The surface covered by this binder lay on a cupin from Nocardia: a stretch of strands bordered by loops and a little helix, mixing charged, aromatic and other nonpolar side chains. The binder was a nanobody of 119 residues.

The target sequence: MSQTPIDLFDSGLHFRPDGNVRAGERRMSTGSDGWQLATFHVETNADVHADHWEVHPSSEEAVCCLSGAMRLYLRPEHPGDDETMVHLTSGTAYVVPRGRWHRIELDQPSDIMSIGLRGGTRREPVARSVAE

The starting nanobody: EVQLVESGGGLVQPGGSLRLSCAASGRTFSLYRMGWFRQAPGQEREFVALIKVRKGKTDYSDSAKGRFTISRDNAKNTVYLQMNSLKPEDTGVYFCAADELVSWADNYWGQGTQVTVSS

Predicted starting complex, target first:
Amino acid sequence: MSQTPIDLFDSGLHFRPDGNVRAGERRMSTGSDGWQLATFHVETNADVHADHWEVHPSSEEAVCCLSGAMRLYLRPEHPGDDETMVHLTSGTAYVVPRGRWHRIELDQPSDIMSIGLRGGTRREPVARSVAE
Amino acid sequence: EVQLVESGGGLVQPGGSLRLSCAASGRTFSLYRMGWFRQAPGQEREFVALIKVRKGKTDYSDSAKGRFTISRDNAKNTVYLQMNSLKPEDTGVYFCAADELVSWADNYWGQGTQVTVSS
Repeated sequence: MSQTPIDLFDSGLHFRPDGNVRAGERRMSTGSDGWQLATFHVETNADVHADHWEVHPSSEEAVCCLSGAMRLYLRPEHPGDDETMVHLTSGTAYVVPRGRWHRIELDQPSDIMSIGLRGGTRREPVARSVAE
Repeated sequence: EVQLVESGGGLVQPGGSLRLSCAASGRTFSLYRMGWFRQAPGQEREFVALIKVRKGKTDYSDSAKGRFTISRDNAKNTVYLQMNSLKPEDTGVYFCAADELVSWADNYWGQGTQVTVSS
């Protein structure tokens, strides 16, 4: 850890298997390295990729709302099921289950903290089907 | 999807300069950082420099500080690496990389461009 406080909106934290904690967001990751914490200021649905689903097949992910408000959706597991929606406001978090496709839409500008384990993450576009 | 295309590599004498370019296309509005990595034969891919797309904040490896400058042309979605005072140990394939905000997906990578500094 540096001798100065880490600005979480510039750098993330890496929680290494040996028990050490390092600032890591100054460099783009090139591999899996243990659990990571990243914090983002977001203002628009584009900032949160609201038009894409994301999945982490190897781990759960904690999605935390530090300020603002947002909706987290879990994609239906079977045709005909409804989407699950979780409303996150300041001071709340949701643990996305391993292997569940999810996406976020913002209700207002927000600060998000995400805690996850890199490896095997995939993305898919949300289908454009508002008209049939 | 985002596609990254590098250019500007080549053969140069020690002490010389090169300017690498990386043009991004596709859903570039979602990009958070762009940067450069390099890989010498038999070595792991090594961080060189990055720039945060919206704010322009930069970071450099110790070996790049003072010799290399990363910059971005926002209108063209293009990132440059100006490499000065090149040394034989800078030889390698230079890869452009990009990532997105609020995503744990792997980085986007370009195909690489060869830089050779002959002693």

All the structures and binding effects here were computed, and none was tested experimentally. Numbering ran sequentially along each chain, not by an antibody scheme. At each step, we will compare a variant with the best design up to then, the parent.

## Step 1: Positions 101 and 104

Mutant p.Leu101Ile + p.Trp104Asp showed diminished predicted binding. In the parent's CDR3, Leu101 lay against target Phe40 and Asp47, while Trp104 nestled among target His56, Glu61 and Ser114 to Gly116. The variant could not be placed reliably on the target. Trading a large ring for a negative charge near Glu61 was a plausible cause, though the swaps were not separated.

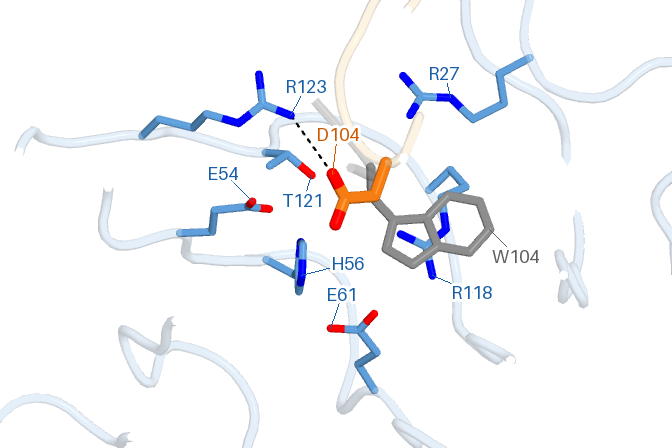
The p.Trp104Asp swap near target Glu54, His56 and Glu61, with the old side chain gray, the new one orange and target residues blue. Each close-up shows one of several predicted models, with close polar atoms joined by dashes; a bond that most other predictions lack is treated as absent in the text.

## Step 2: Position 33

The p.Arg33Val mutation boosted predicted affinity. This CDR1 arginine had touched target Met28 and hydrogen-bonded to the backbone of target Glu25. Valine kept the Met28 contact, and binder Lys52 gained a salt bridge to Glu25. Shedding a bulky positive side chain probably suited this arginine-rich part of the target. The variant became the parent.

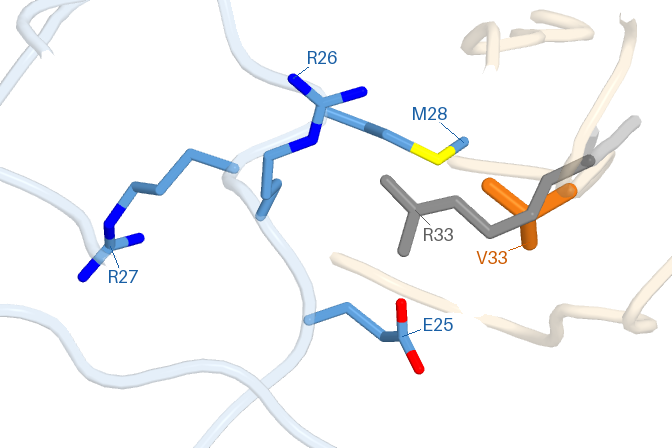
The p.Arg33Val swap beside target Glu25, Arg26, Arg27 and Met28.

## Step 3: Position 101

When p.Leu101Asp was introduced into the parent, modeled binding weakened. Aspartate retained the backbone hydrogen bond to target His49 but lost leucine's packing against target Phe40 and Asp47. A carboxylate was presumably a poor neighbor for an aromatic ring and another acid.

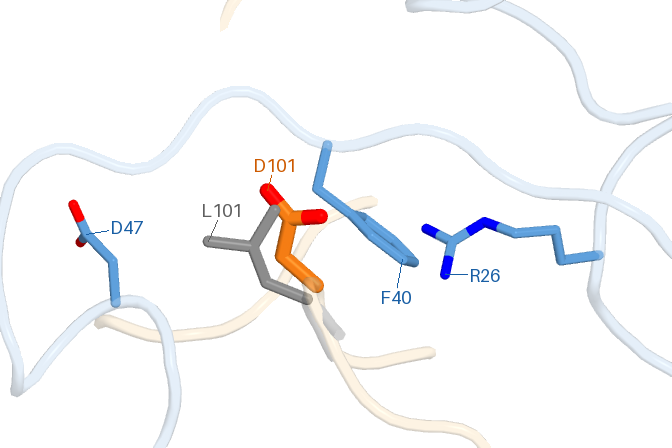
The p.Leu101Asp swap with target Arg26, Phe40 and Asp47.

## Step 4: Positions 52 and 55

Mutant p.Lys52Arg + p.Lys55Ser showed enhanced predicted binding. In CDR2, Arg52 preserved lysine's salt bridge to target Glu25, settled against target Phe9 to Ser11, and hydrogen-bonded to the backbones of target Phe9 and Thr39. Ser55 bonded to target Asp10, where lysine had found no lasting partner. Either could have helped, and both were carried forward.

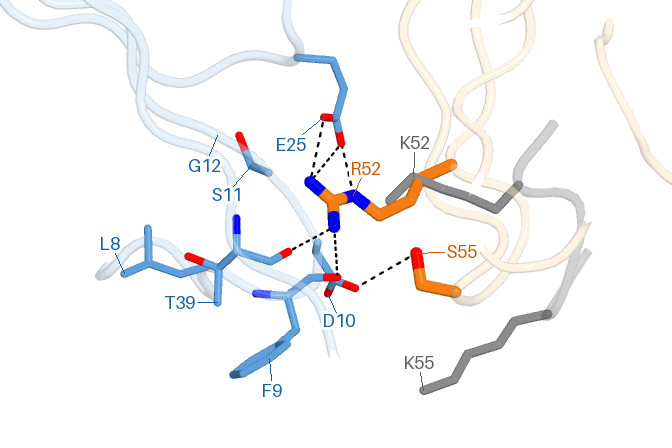
The p.Lys52Arg + p.Lys55Ser swaps near target Phe9, Asp10, Glu25 and Thr39.

## Step 5: Position 107

The p.Asn107Pro mutation raised computed affinity. This CDR3 asparagine had hydrogen-bonded to target Arg118 and the backbone of target Met28. Proline gave up those bonds and packed against both residues. Its ring restricts the backbone, so it may also have steadied the loop. This variant became the parent.

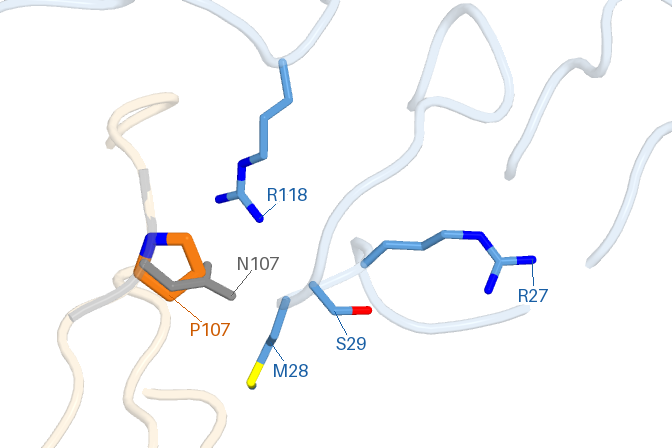
The p.Asn107Pro swap beside target Met28, Ser29 and Arg118.

## Step 6: Position 28

With p.Thr28Gly introduced, predicted binding was essentially unchanged. The CDR1 threonine's hydrogen bond to target Asp47 disappeared, and glycine offered no replacement, suggesting that the bond was dispensable. The parent was retained.

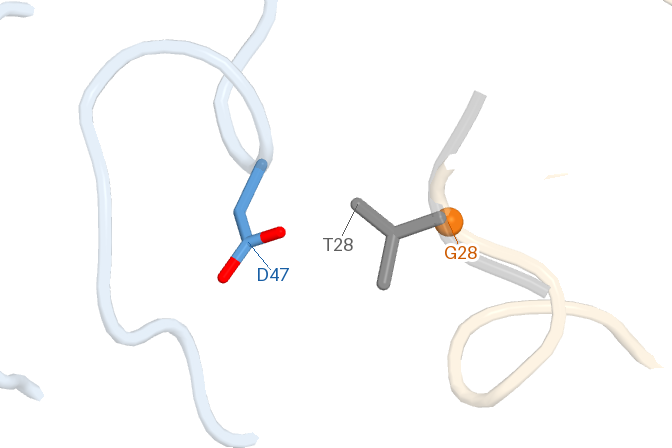
The p.Thr28Gly swap with target Asp47.

## Step 7: Positions 27 and 52

Mutant p.Arg27Tyr + p.Arg52Val showed greatly diminished predicted binding. Binder Arg27, in CDR1, had formed a salt bridge with target Asp51 and a hydrogen bond with target His52; tyrosine held no stable contact. Val52 only grazed target Asp10, losing arginine's backbone partners and its bridge to target Glu25. Both swaps removed charge pairs, so neither could be blamed alone.

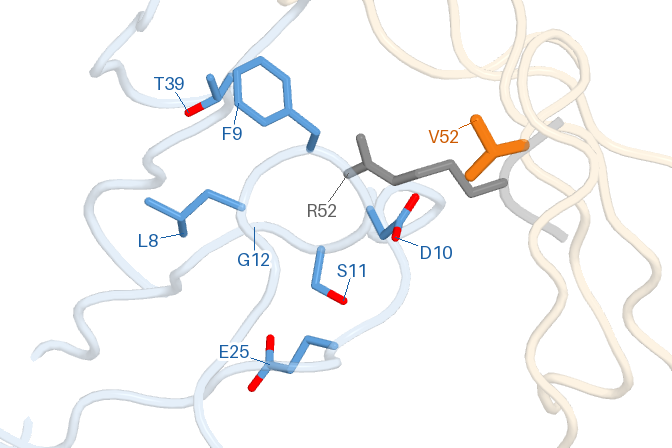
The p.Arg52Val swap near target Phe9, Asp10, Glu25 and Thr39.

## Step 8: Positions 55 and 100

The p.Ser55Pro + p.Glu100Pro mutations severely compromised computed affinity. Pro55 lost serine's bond to target Asp10. In CDR3, Glu100 had paired with target Arg123 and hydrogen-bonded to target His49 and Arg26, whereas proline scarcely reached the latter two. The lost polar bonds, or the new backbone constraints in either loop, could have been responsible.

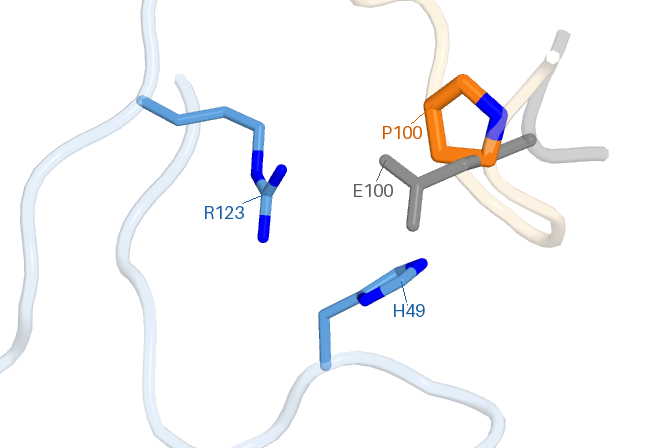
The p.Glu100Pro swap with target His49 and Arg123.

## Step 9: Positions 54 and 99

When p.Arg54Tyr + p.Asp99Glu entered the parent, modeled binding weakened. Tyr54, in CDR2, lost arginine's hydrogen bond to the backbone of target His41. Glu99, in CDR3, kept aspartate's salt bridges to target Arg26 and Arg118, although binder Ala105 lost its backbone bond to Arg118. The longer acid may have shifted the loop, but its share of the loss remained unknown.

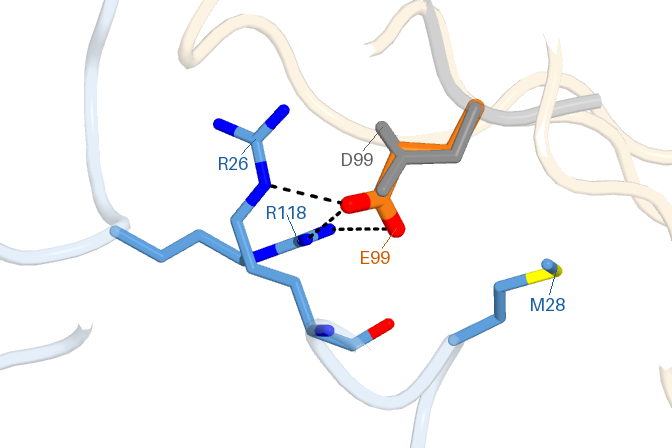
The p.Asp99Glu swap among target Arg26, Met28 and Arg118.

## Step 10: Position 31

Mutant p.Leu31Ala showed reduced predicted binding. This CDR1 leucine had rested against target Val42 and Asp47, and alanine was apparently too short to reach them. Binder Ser30 picked up contact with Asp47, but binder Arg27 lost its salt bridge to target Asp51.

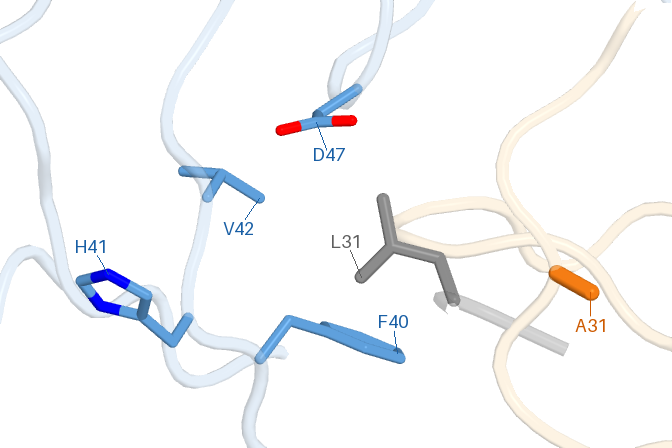
The p.Leu31Ala swap near target Phe40, Val42 and Asp47.

## Step 11: Position 100

The p.Glu100Asp mutation compromised predicted affinity. Aspartate kept the same interactions with target Arg26, His49 and Arg123, so the local contacts did not explain the result. Elsewhere, binder Leu31 lost target Val42 and binder Arg52 lost its packing against target Phe9. Perhaps the shorter acid pulled the nanobody out of position.

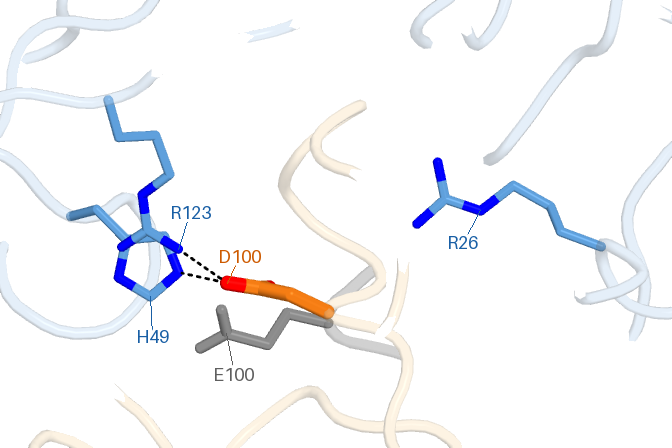
The p.Glu100Asp swap with target Arg26, His49 and Arg123.

## Step 12: Position 33

When p.Val33Arg restored the original residue, modeled binding weakened sharply. Valine had packed against target Glu25 and Met28. Arginine kept only Met28 and brought its positive charge close to target Arg118. Repulsion was a likely contributor, consistent with step 2.

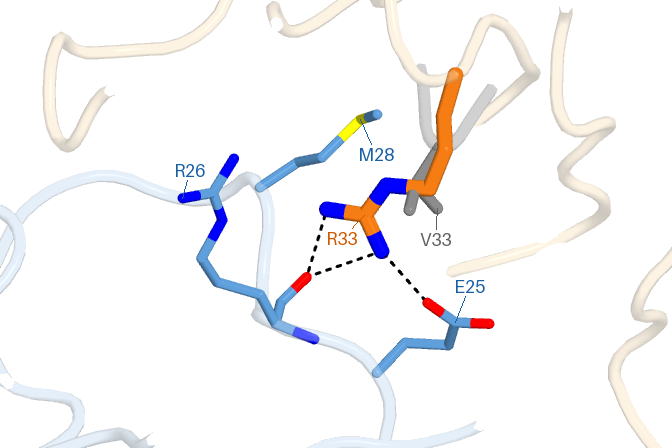
The p.Val33Arg swap beside target Glu25, Arg26 and Met28.

## Step 13: Position 104

Mutant p.Trp104Arg showed greatly diminished predicted binding. Arginine made a salt bridge to target Glu61 and still touched target His56 and Gly116. However, it lost tryptophan's packing against target Gln36, Ser114 and Ile115, among others, and the hydrogen bond to Ser114. A charge pair apparently could not replace a broad ring that both filled the site and donated a hydrogen bond.

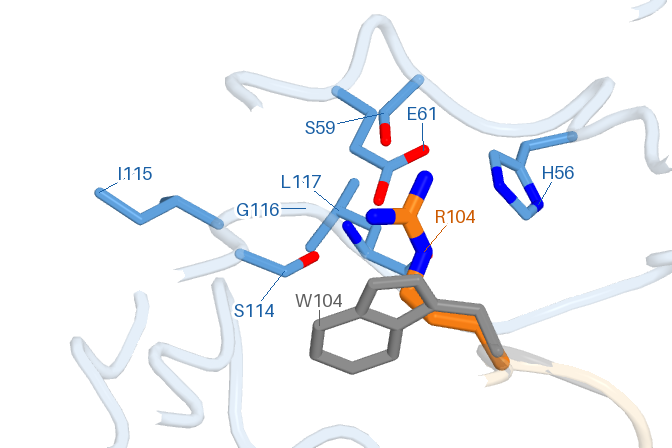
The p.Trp104Arg swap among target His56, Glu61, Ser114 and Gly116.

## Step 14: Positions 33 and 106

The p.Val33Pro + p.Asp106Phe mutations badly compromised predicted affinity. Binder Val33 had contacted target Glu25 and Met28, while Asp106, in CDR3, had only brushed target Arg118. The variant yielded no trustworthy bound arrangement, leaving no new contacts to interpret. Either proline's backbone restriction or phenylalanine's bulk might have disturbed the fit.

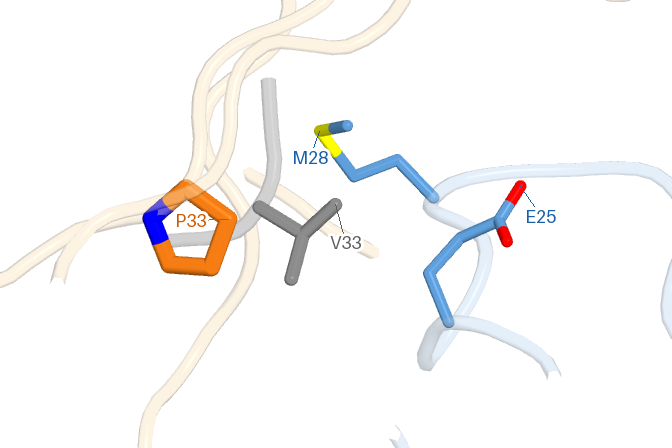
The p.Val33Pro swap with target Glu25 and Met28.

## Step 15: Positions 52 and 104

With p.Arg52Asn + p.Trp104Arg introduced, modeled binding was much weaker. Asn52 sustained none of arginine's contacts with target Phe9 to Ser11, Glu25 or Thr39. Arg104 again covered less of the target than tryptophan, this time without the bridge to target Glu61. Since that swap had been very costly alone, asparagine's contribution was unclear.

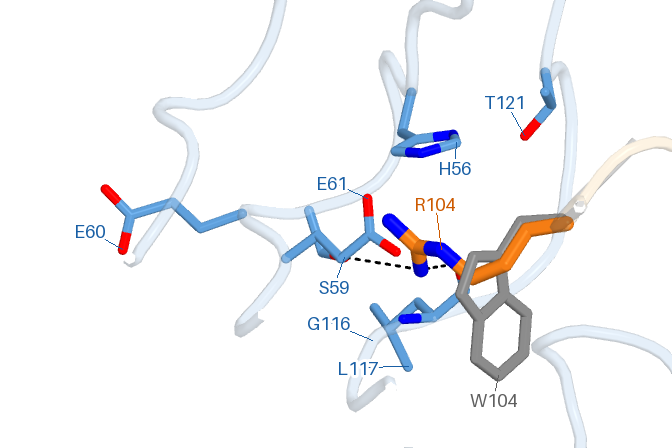
The p.Trp104Arg swap near target His56, Glu61, Leu117 and Thr121.

## The resulting design

The best design overall came from step 5 and carried p.Arg33Val + p.Lys52Arg + p.Lys55Ser + p.Asn107Pro. Its predicted binding was far better than that of the starting nanobody, and its interface was modeled with confidence.

Its sequence: EVQLVESGGGLVQPGGSLRLSCAASGRTFSLYVMGWFRQAPGQEREFVALIRVRSGKTDYSDSAKGRFTISRDNAKNTVYLQMNSLKPEDTGVYFCAADELVSWADPYWGQGTQVTVSS

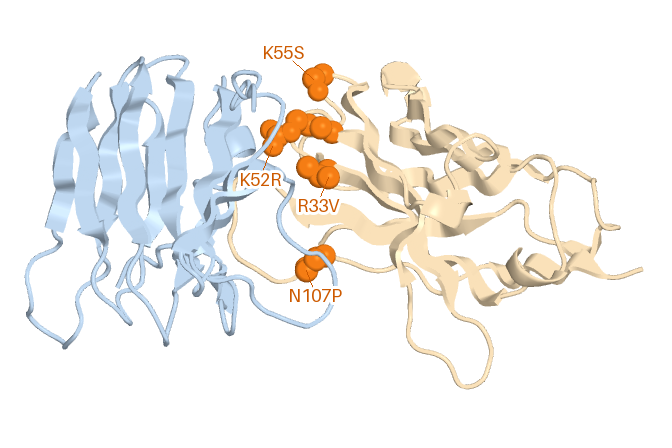
The whole final complex, with the target pale blue, the binder pale orange and side chains differing from the start as orange spheres.

So what did this target want? The predictions favored tryptophan at binder position 104, filling the site around target His56, Glu61 and Ser114. They favored leucines at 31 and 101 against target Val42 and Phe40, respectively, and compact nonpolar residues beside target Met28: valine at 33 and proline at 107.

Around that packing, the preferred design placed Asp99 and Glu100 against target arginines, Arg27 against target Asp51, and Arg52 with Ser55 near target Glu25 and Asp10. Of these, only Glu100 was varied alone, and it was preferred to the shorter aspartate. The hydrogen bond from binder Thr28 appeared optional.

The predictions argued against arginine at 33, a charged replacement for Trp104, an acid at 101 and trimming Leu31 to alanine. Proline was favored at 107, but variants carrying it at 33, 55 or 100, always alongside another swap, were predicted to bind far less well.